Lecture notes: an antibody Fv against a Streptomyces aminotransferase

The target is a pyridoxal phosphate-dependent enzyme of the aminotransferase class I/II fold, from Streptomyces; the sequence used may be only one domain of it. Enzymes of this class typically move amino groups between molecules. The binder is an antibody Fv, with one heavy and one light variable domain.

Target sequence: MAAAARVHNTANNVMNSAVQRAALTAVRECDEDVRAMAEDYGRRRDLMLHALAEVPGIHFAEPEGAFYVFPSYDIDLPSVQVVASLREHGIAVRPGSEFGARGEGHLRLSYAASPQSITEGVRRLARGLSALS

Starting antibody, heavy then light: VH: DVQLQESGPSLVKPSQTLSLTCSVTGDSVGRKAWSWIRKFPGNRLEYMGYVLSPRLKDYNPSLKSRISITRDTSKNQYYLDLNSVTTEDTATYYCANGAFQYWGQGTLVTVSA VL: DIVLTQSPATLSVTPGNSVSLSCRASQSVDDDLHWYQQKSHESPRLLIKYADLLNSGIPSRFRGRGRGTRFRLSINSVETEDFGMYFCQQSYYFQRTFGGGTKLEIK

The two are predicted to dock like this:
Amino acid sequence: MAAAARVHNTANNVMNSAVQRAALTAVRECDEDVRAMAEDYGRRRDLMLHALAEVPGIHFAEPEGAFYVFPSYDIDLPSVQVVASLREHGIAVRPGSEFGARGEGHLRLSYAASPQSITEGVRRLARGLSALS
Amino acid sequence: DVQLQESGPSLVKPSQTLSLTCSVTGDSVGRKAWSWIRKFPGNRLEYMGYVLSPRLKDYNPSLKSRISITRDTSKNQYYLDLNSVTTEDTATYYCANGAFQYWGQGTLVTVSA
Amino acid sequence: DIVLTQSPATLSVTPGNSVSLSCRASQSVDDDLHWYQQKSHESPRLLIKYADLLNSGIPSRFRGRGRGTRFRLSINSVETEDFGMYFCQQSYYFQRTFGGGTKLEIK
Repeated sequence: MAAAARVHNTANNVMNSAVQRAALTAVRECDEDVRAMAEDYGRRRDLMLHALAEVPGIHFAEPEGAFYVFPSYDIDLPSVQVVASLREHGIAVRPGSEFGARGEGHLRLSYAASPQSITEGVRRLARGLSALS
Repeated sequence: DVQLQESGPSLVKPSQTLSLTCSVTGDSVGRKAWSWIRKFPGNRLEYMGYVLSPRLKDYNPSLKSRISITRDTSKNQYYLDLNSVTTEDTATYYCANGAFQYWGQGTLVTVSA
Repeated sequence: DIVLTQSPATLSVTPGNSVSLSCRASQSVDDDLHWYQQKSHESPRLLIKYADLLNSGIPSRFRGRGRGTRFRLSINSVETEDFGMYFCQQSYYFQRTFGGGTKLEIK
């Protein structure tokens, strides 16, 4: 799985690339370390997707990017207000409007976080969205 | 308005497969999770699992060897298949959305020889 | 699995009086605890989300509270339409579980 770096072909940011640079160095030296890294990211992705699938008031297809999910929400508020109202969460949440006008009504969520942060962040997100409903 | 309706047989013989359909109106199958829950005699409720897409689904571990939940976005329906049923699978079966906010009317399925 | 224990199993009340139903979780579920009503021949109806958030369309006489392992549902001035079964349900753990229910009946 030298493929760990290749899986990150979509719009990566520098911070995600830094984590993958450490993994790429290991690839040149050991296949087992590369496979473990890729499986860990796959588990984090799956964890977030399963948690999000049951969150009320959001919709999405399967992930479109390597580290992000871009769900839409039912609440009739601008995405910047939704993010501001969510206060603190264990995962990075960005308003969809930062990604163009078509992104309004969406959130960008990162699963480049620890499994515990993903679990807590999705629970806080679900609670926050429910309170705004 | 979101509405769900279960359909399928009311009587199934032991060892057969129980197959139910949930028809959804007012919302889209395939963009959010859709669930199956059953209620046993004696009022015990059991979450069975959900489906969003062929790759995004999960099942109650106690049922995992026997259960399949699938969907058809063109018909806006999702399905329950429960294999190798016994009389202990007699229950009222409900379809519901992922948050359990909207429920179907429920359909009683009796497993009996 | 997380066990939710509801008490009492049956609660008899005269309309107009107030009641409180309990749900105890075997482990902390934070505030990821929800309440449902089910009347005879009807589907479950979501009343309270996340321990204390009233679901849309639910009368304000219903009130939830709690966090961690101990939760209560209160109904102020019970109406004749309120009789039926009440269930708690947790969503903190991936495997959702339900309480055994409390039957609210007329005294």

Residues are numbered sequentially along each chain, not by an antibody scheme. The structures are models, and every effect on binding described here comes from a computed interface score, not from an experiment.

The site has two main parts. One is a helix running from the target's R45 to E54, followed by a loop through F60 to E62. The other is a helix from T119 to A131, rich in arginine (R123, R124, R127). Greasy patches thus sit beside both acids and bases. In the starting model, the heavy chain covered the first helix and its loop, while the light chain covered the second helix and reached E54. Each variant below was built on the reference, meaning the best design so far. Try to guess each result before reading on.

Variant 1. The swap was light L53K, in CDR-L2. L53 had packed against the target's R127, S130 and A131. Predicted affinity was far lower, and the reference stayed as it was. The model no longer placed the complex with confidence. Lysine probably suited this spot poorly because it put a positive charge near R127.

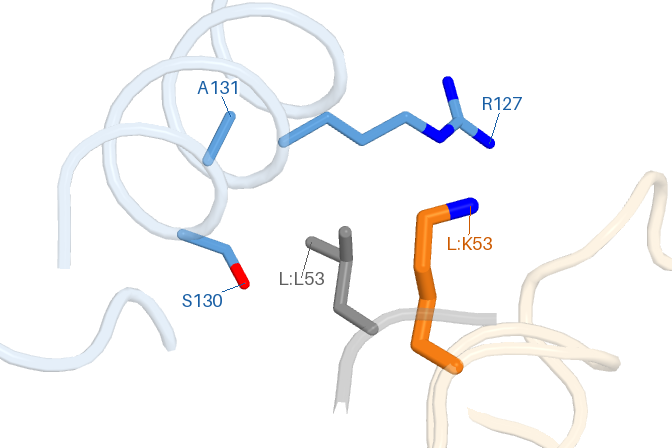
Light L53K with the target's R127, S130 and A131; the old side chain is gray, the new one orange and the target blue. Here and below, any dashes link polar atoms that lie close in one sampled model; the text goes by what most predictions agree on, which may be fewer bonds.

Variant 2. The swap was heavy Y50I, in CDR-H2. Y50 had hydrogen-bonded to the target's H50 and packed on A53 and E54. This too made predicted affinity far lower, so the reference was kept. No reliable pose came back. Isoleucine has neither an aromatic ring nor a hydroxyl, which may explain the loss.

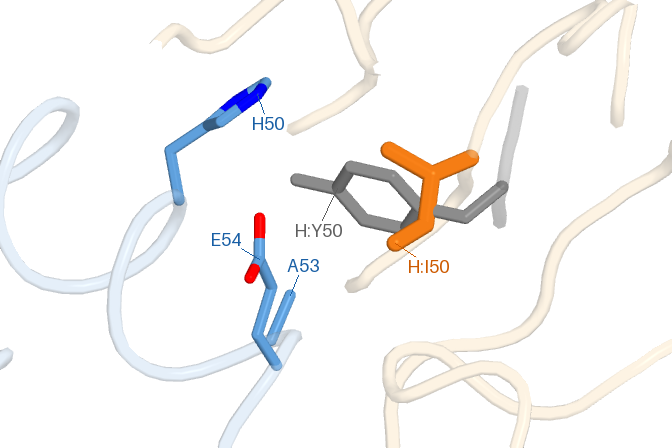
Heavy Y50I with the target's H50, A53 and E54.

Variant 3. Two swaps came together: heavy R55K in CDR-H2 and light F94Y in CDR-L3. R55 had formed a salt bridge with the target's E62, while F94 had only grazed H50. Predicted affinity was again far lower, and the reference did not change. The modelled pose was uncertain. Lysine keeps the positive charge, so loss of charge was not the cause; the pair leaves the blame undivided.

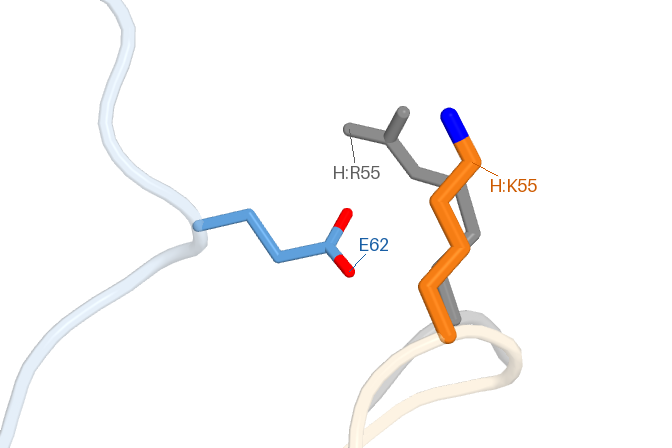
Heavy R55K with the target's E62.

Variant 4. The swap was light D31Y, in CDR-L1. D31 had made a salt bridge with the target's R127. Here predicted affinity was higher, and Y31 became part of the reference. The new tyrosine packed on R127 instead of pairing with its charge. A broad aromatic side chain probably offered that long arginine more contact surface.

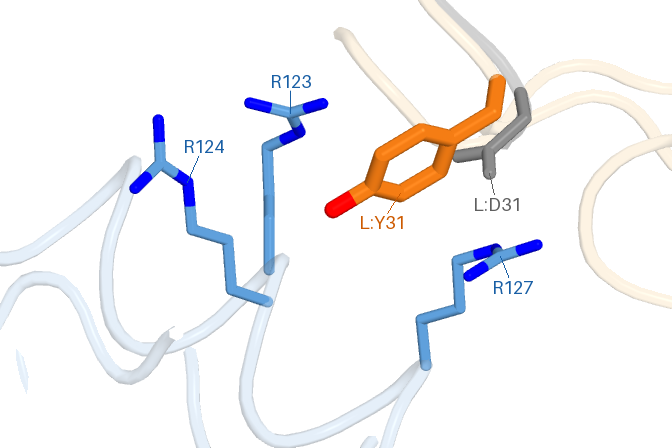
Light D31Y with the target's R123, R124 and R127.

Variant 5. The swaps were heavy A99W in CDR-H3 and light Y50N in CDR-L2. A99 had packed on the target's P56, and light Y50 on A126, R127 and S130. The result was a far lower predicted affinity, and the reference stood. Confidence in the pose was lost. Tryptophan is much bulkier than alanine, and asparagine lacks tyrosine's ring; either could have hurt, and the two were not separated.

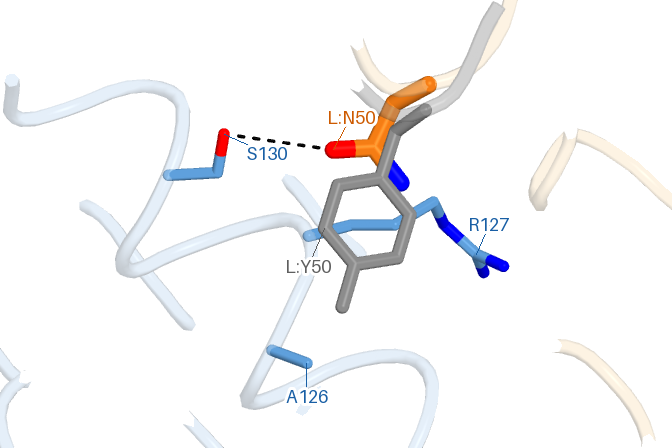
Light Y50N with the target's A126, R127 and S130.

Variant 6. The swap was light L53W. In the current reference, L53 packed on the target's S130 and A131. Predicted affinity was far lower, leaving the reference unchanged. Once more the pose was not trustworthy. Since tryptophan is greasy like leucine, its greater size is the likelier problem.

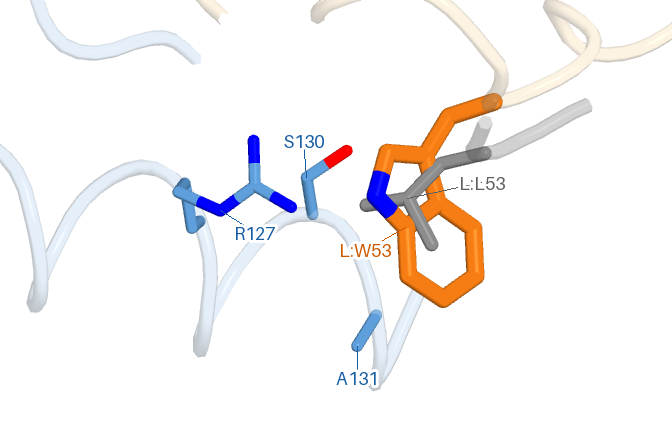
Light L53W with the target's R127, S130 and A131.

Variant 7. The swaps were heavy K32N in CDR-H1 and light L53I. K32 had packed on the target's H59, and L53 on S130 and A131. Predicted affinity was higher, and both swaps were carried forward. N32 now hydrogen-bonded to H59, while I53 kept its predecessor's contacts. Elsewhere, heavy Y47 lost a hydrogen bond to E54 and heavy L56 gained packing on D46. Asparagine's polar, uncharged side chain may have suited H59, but the gain belongs to the pair.

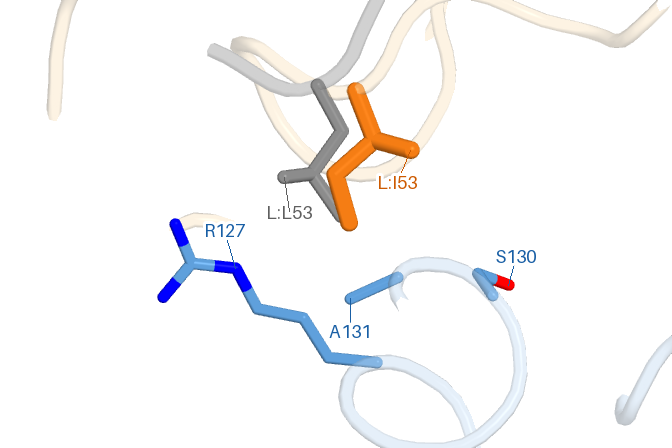
Light L53I with the target's R127, S130 and A131.

Variant 8. The swap was light R96K, in CDR-L3. R96 had packed on the target's E54 and formed a salt bridge with it. Predicted affinity was higher, and K96 joined the reference. Lysine made the same two contacts, as its positive charge would allow. The contacts therefore do not explain the improvement.

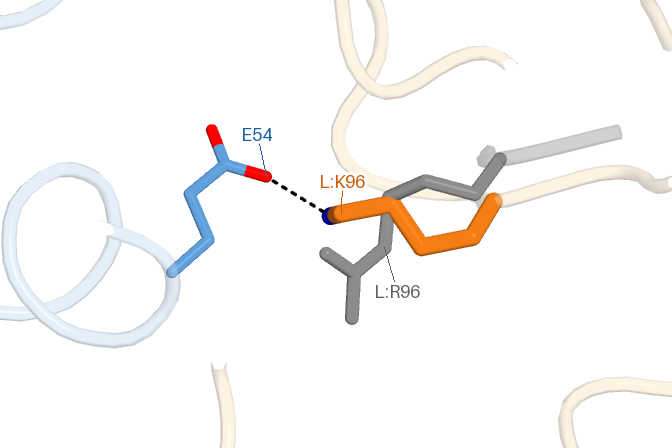
Light R96K with the target's E54.

Variant 9. The swaps were heavy N32K, restoring the starting residue, and light D30S in CDR-L1. N32 had hydrogen-bonded to the target's H59; D30 had packed on R123 and formed a salt bridge with it. Predicted affinity was far lower, so neither swap was kept. K32 packed on H59 and paired with the target's D74, whereas S30 kept only a hydrogen bond to R123. Serine has no charge to offer an arginine, which may have contributed, but the two effects cannot be split.

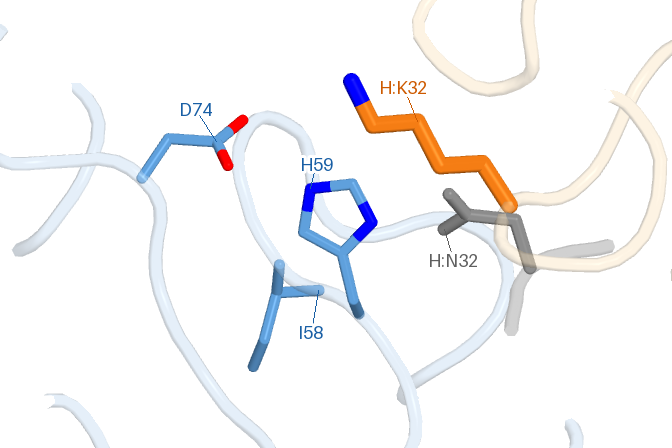
Heavy N32K with the target's I58, H59 and D74.

Variant 10. The swap was light S91G, in CDR-L3. S91 had made only marginal contact with the target's E54. Predicted affinity was about the same, and the reference was retained. G91 was equally marginal. Light D30 lost its salt bridge with R123, while light Y31 gained packing on that arginine, so the second change may have offset the first.

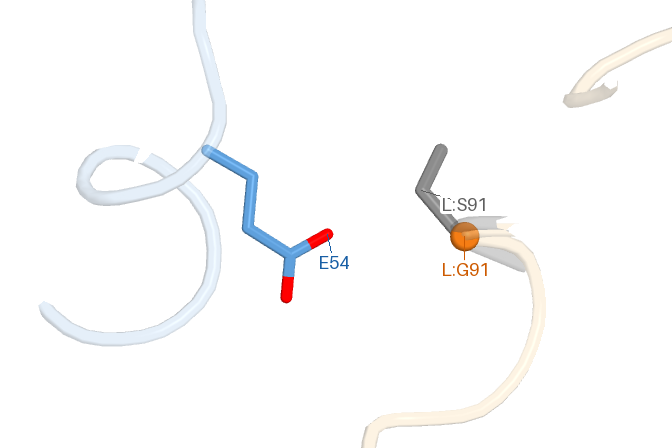
Light S91G with the target's E54.

Variant 11. The swap was light S91V, at the same lightly touching position beside the target's E54. Predicted affinity was far lower, and S91 remained in the reference. V91 still made only slight contact, and light F94 lost its packing on H50. A greasy side chain may fit poorly beside an acid, but these small contact changes do not account for so large a drop.

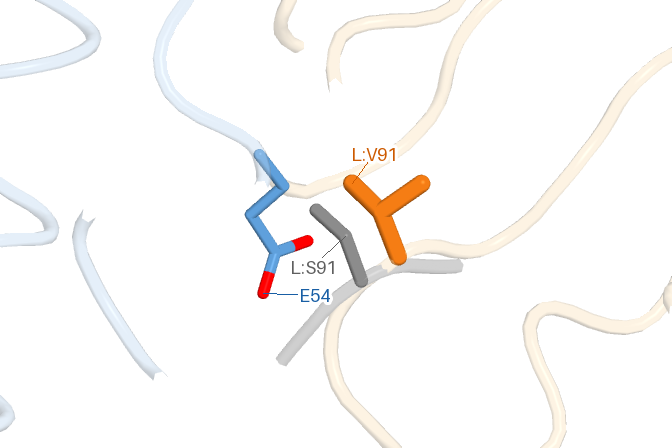
Light S91V with the target's E54.

Variant 12. The swaps were heavy R55Y and light Y50H. R55 had formed salt bridges with the target's D46 and E62, despite lying near the like-charged R45. Light Y50 had packed on P56, A126, R127 and S130. Predicted affinity was far lower, and the reference held. Y55 hardly met E62, and H50 of the light chain kept only A126 and R127. Tyrosine carries no charge to balance the two acids, a likely part of the loss, though the swaps were tested only together.

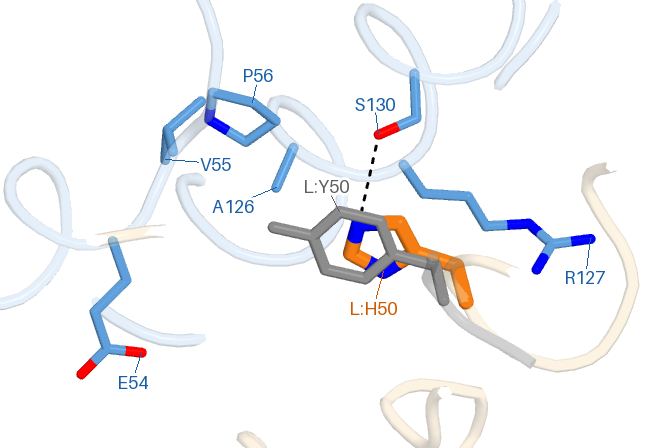
Light Y50H with the target's E54, V55, P56, A126, R127 and S130.

Variant 13. The swaps were heavy L52F in CDR-H2 and light Y50D. Heavy L52 had packed on the target's L49 and F60; light Y50 had the same four partners as before. Predicted affinity was far lower, and the reference was unaltered. The model gave no dependable pose. Aspartate could not replace tyrosine's broad packing surface, and phenylalanine may have been too bulky, but neither effect was isolated.

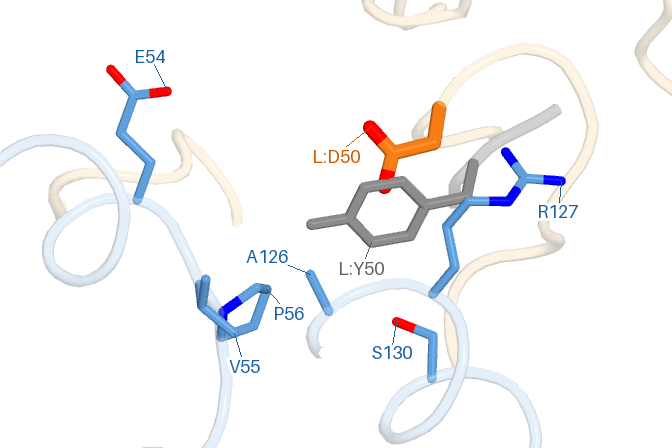
Light Y50D with the target's E54, V55, P56, A126, R127 and S130.

Variant 14. The swaps were heavy K57I in CDR-H2 and light S91R. K57 had only skimmed the target's H50, and S91 had scarcely met E54. Predicted affinity was higher, and both swaps entered the reference. I57 still made little contact, but R91 packed on E54 and hydrogen-bonded to its backbone. Heavy N32 also gained hydrogen bonds to the backbone of I58 and F60. Arginine's length and positive charge probably suited the surroundings of E54, although K57I may have contributed.

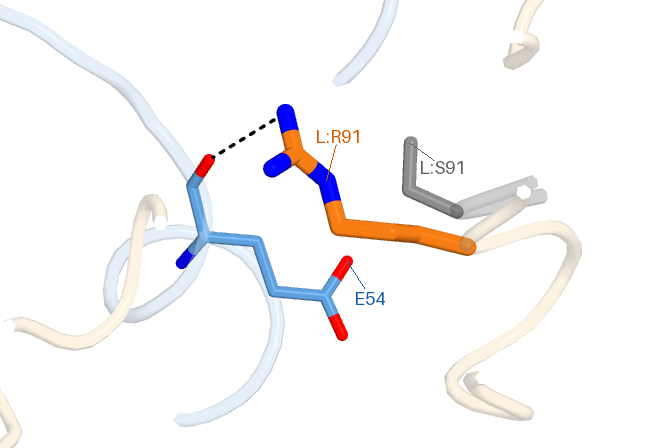
Light S91R with the target's E54.

Variant 15. The swaps were light D30E and light I53L. D30 had formed a salt bridge with the target's R123, close to the like-charged E120; I53 had packed on R127, S130 and A131. Predicted affinity was about the same, so the reference was not replaced. E30 kept the salt bridge and L53 kept all three packing partners. Both swaps preserved the character of the side chain, which probably explains the small effect.

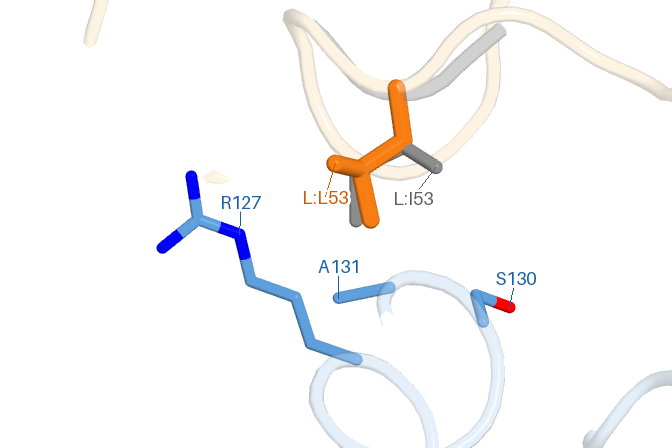
Light I53L with the target's R127, S130 and A131.

The best design overall was therefore variant 14. It differs from the start by heavy K32N and K57I and light D31Y, L53I, S91R and R96K. Its predicted affinity was far higher than that of the starting antibody, and its modelled interface was confident.

Final antibody, heavy then light: VH: DVQLQESGPSLVKPSQTLSLTCSVTGDSVGRNAWSWIRKFPGNRLEYMGYVLSPRLIDYNPSLKSRISITRDTSKNQYYLDLNSVTTEDTATYYCANGAFQYWGQGTLVTVSA VL: DIVLTQSPATLSVTPGNSVSLSCRASQSVDYDLHWYQQKSHESPRLLIKYADILNSGIPSRFRGRGRGTRFRLSINSVETEDFGMYFCQQRYYFQKTFGGGTKLEIK

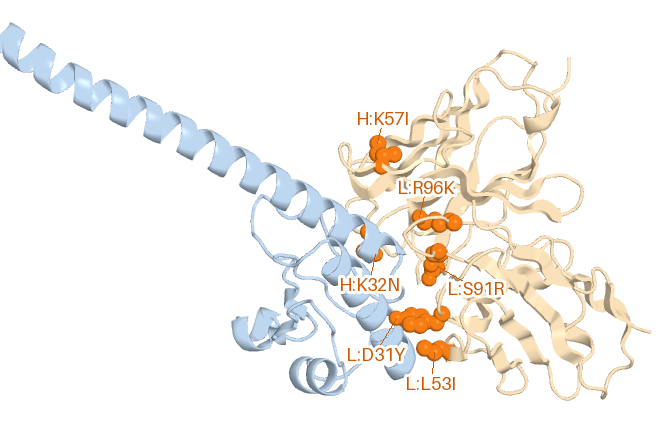
The whole final complex, with the target pale blue, the binder pale orange and the side chains that differ from the start shown as orange spheres.

What this target wants from a binder, according to the predictions, is a different chemistry on each face. Against the first helix and its loop, they favor heavy Y50, whose replacement by isoleucine alone was costly. They also favor keeping heavy L52 on L49 and F60, and heavy R55 between D46 and E62, though those positions were tested only alongside other swaps. Heavy N32 looks better than lysine near H59, with the same caution.

Against the arginine-rich helix, the predictions favor an aromatic side chain at light 31 and a medium-sized greasy one, leucine or isoleucine, at light 53. Lysine and tryptophan at 53 are best avoided. Light Y50 appears worth keeping, since asparagine, histidine and aspartate all appeared in much weaker designs, each with a second swap. An acid at light 30 is a reasonable partner for R123, but its salt bridge was lost in variant 10 without a predicted penalty.

Around E54, the predictions favor positive charge: lysine at light 96 and, less certainly, arginine at light 91. Valine at 91 should be avoided, while glycine there was neutral.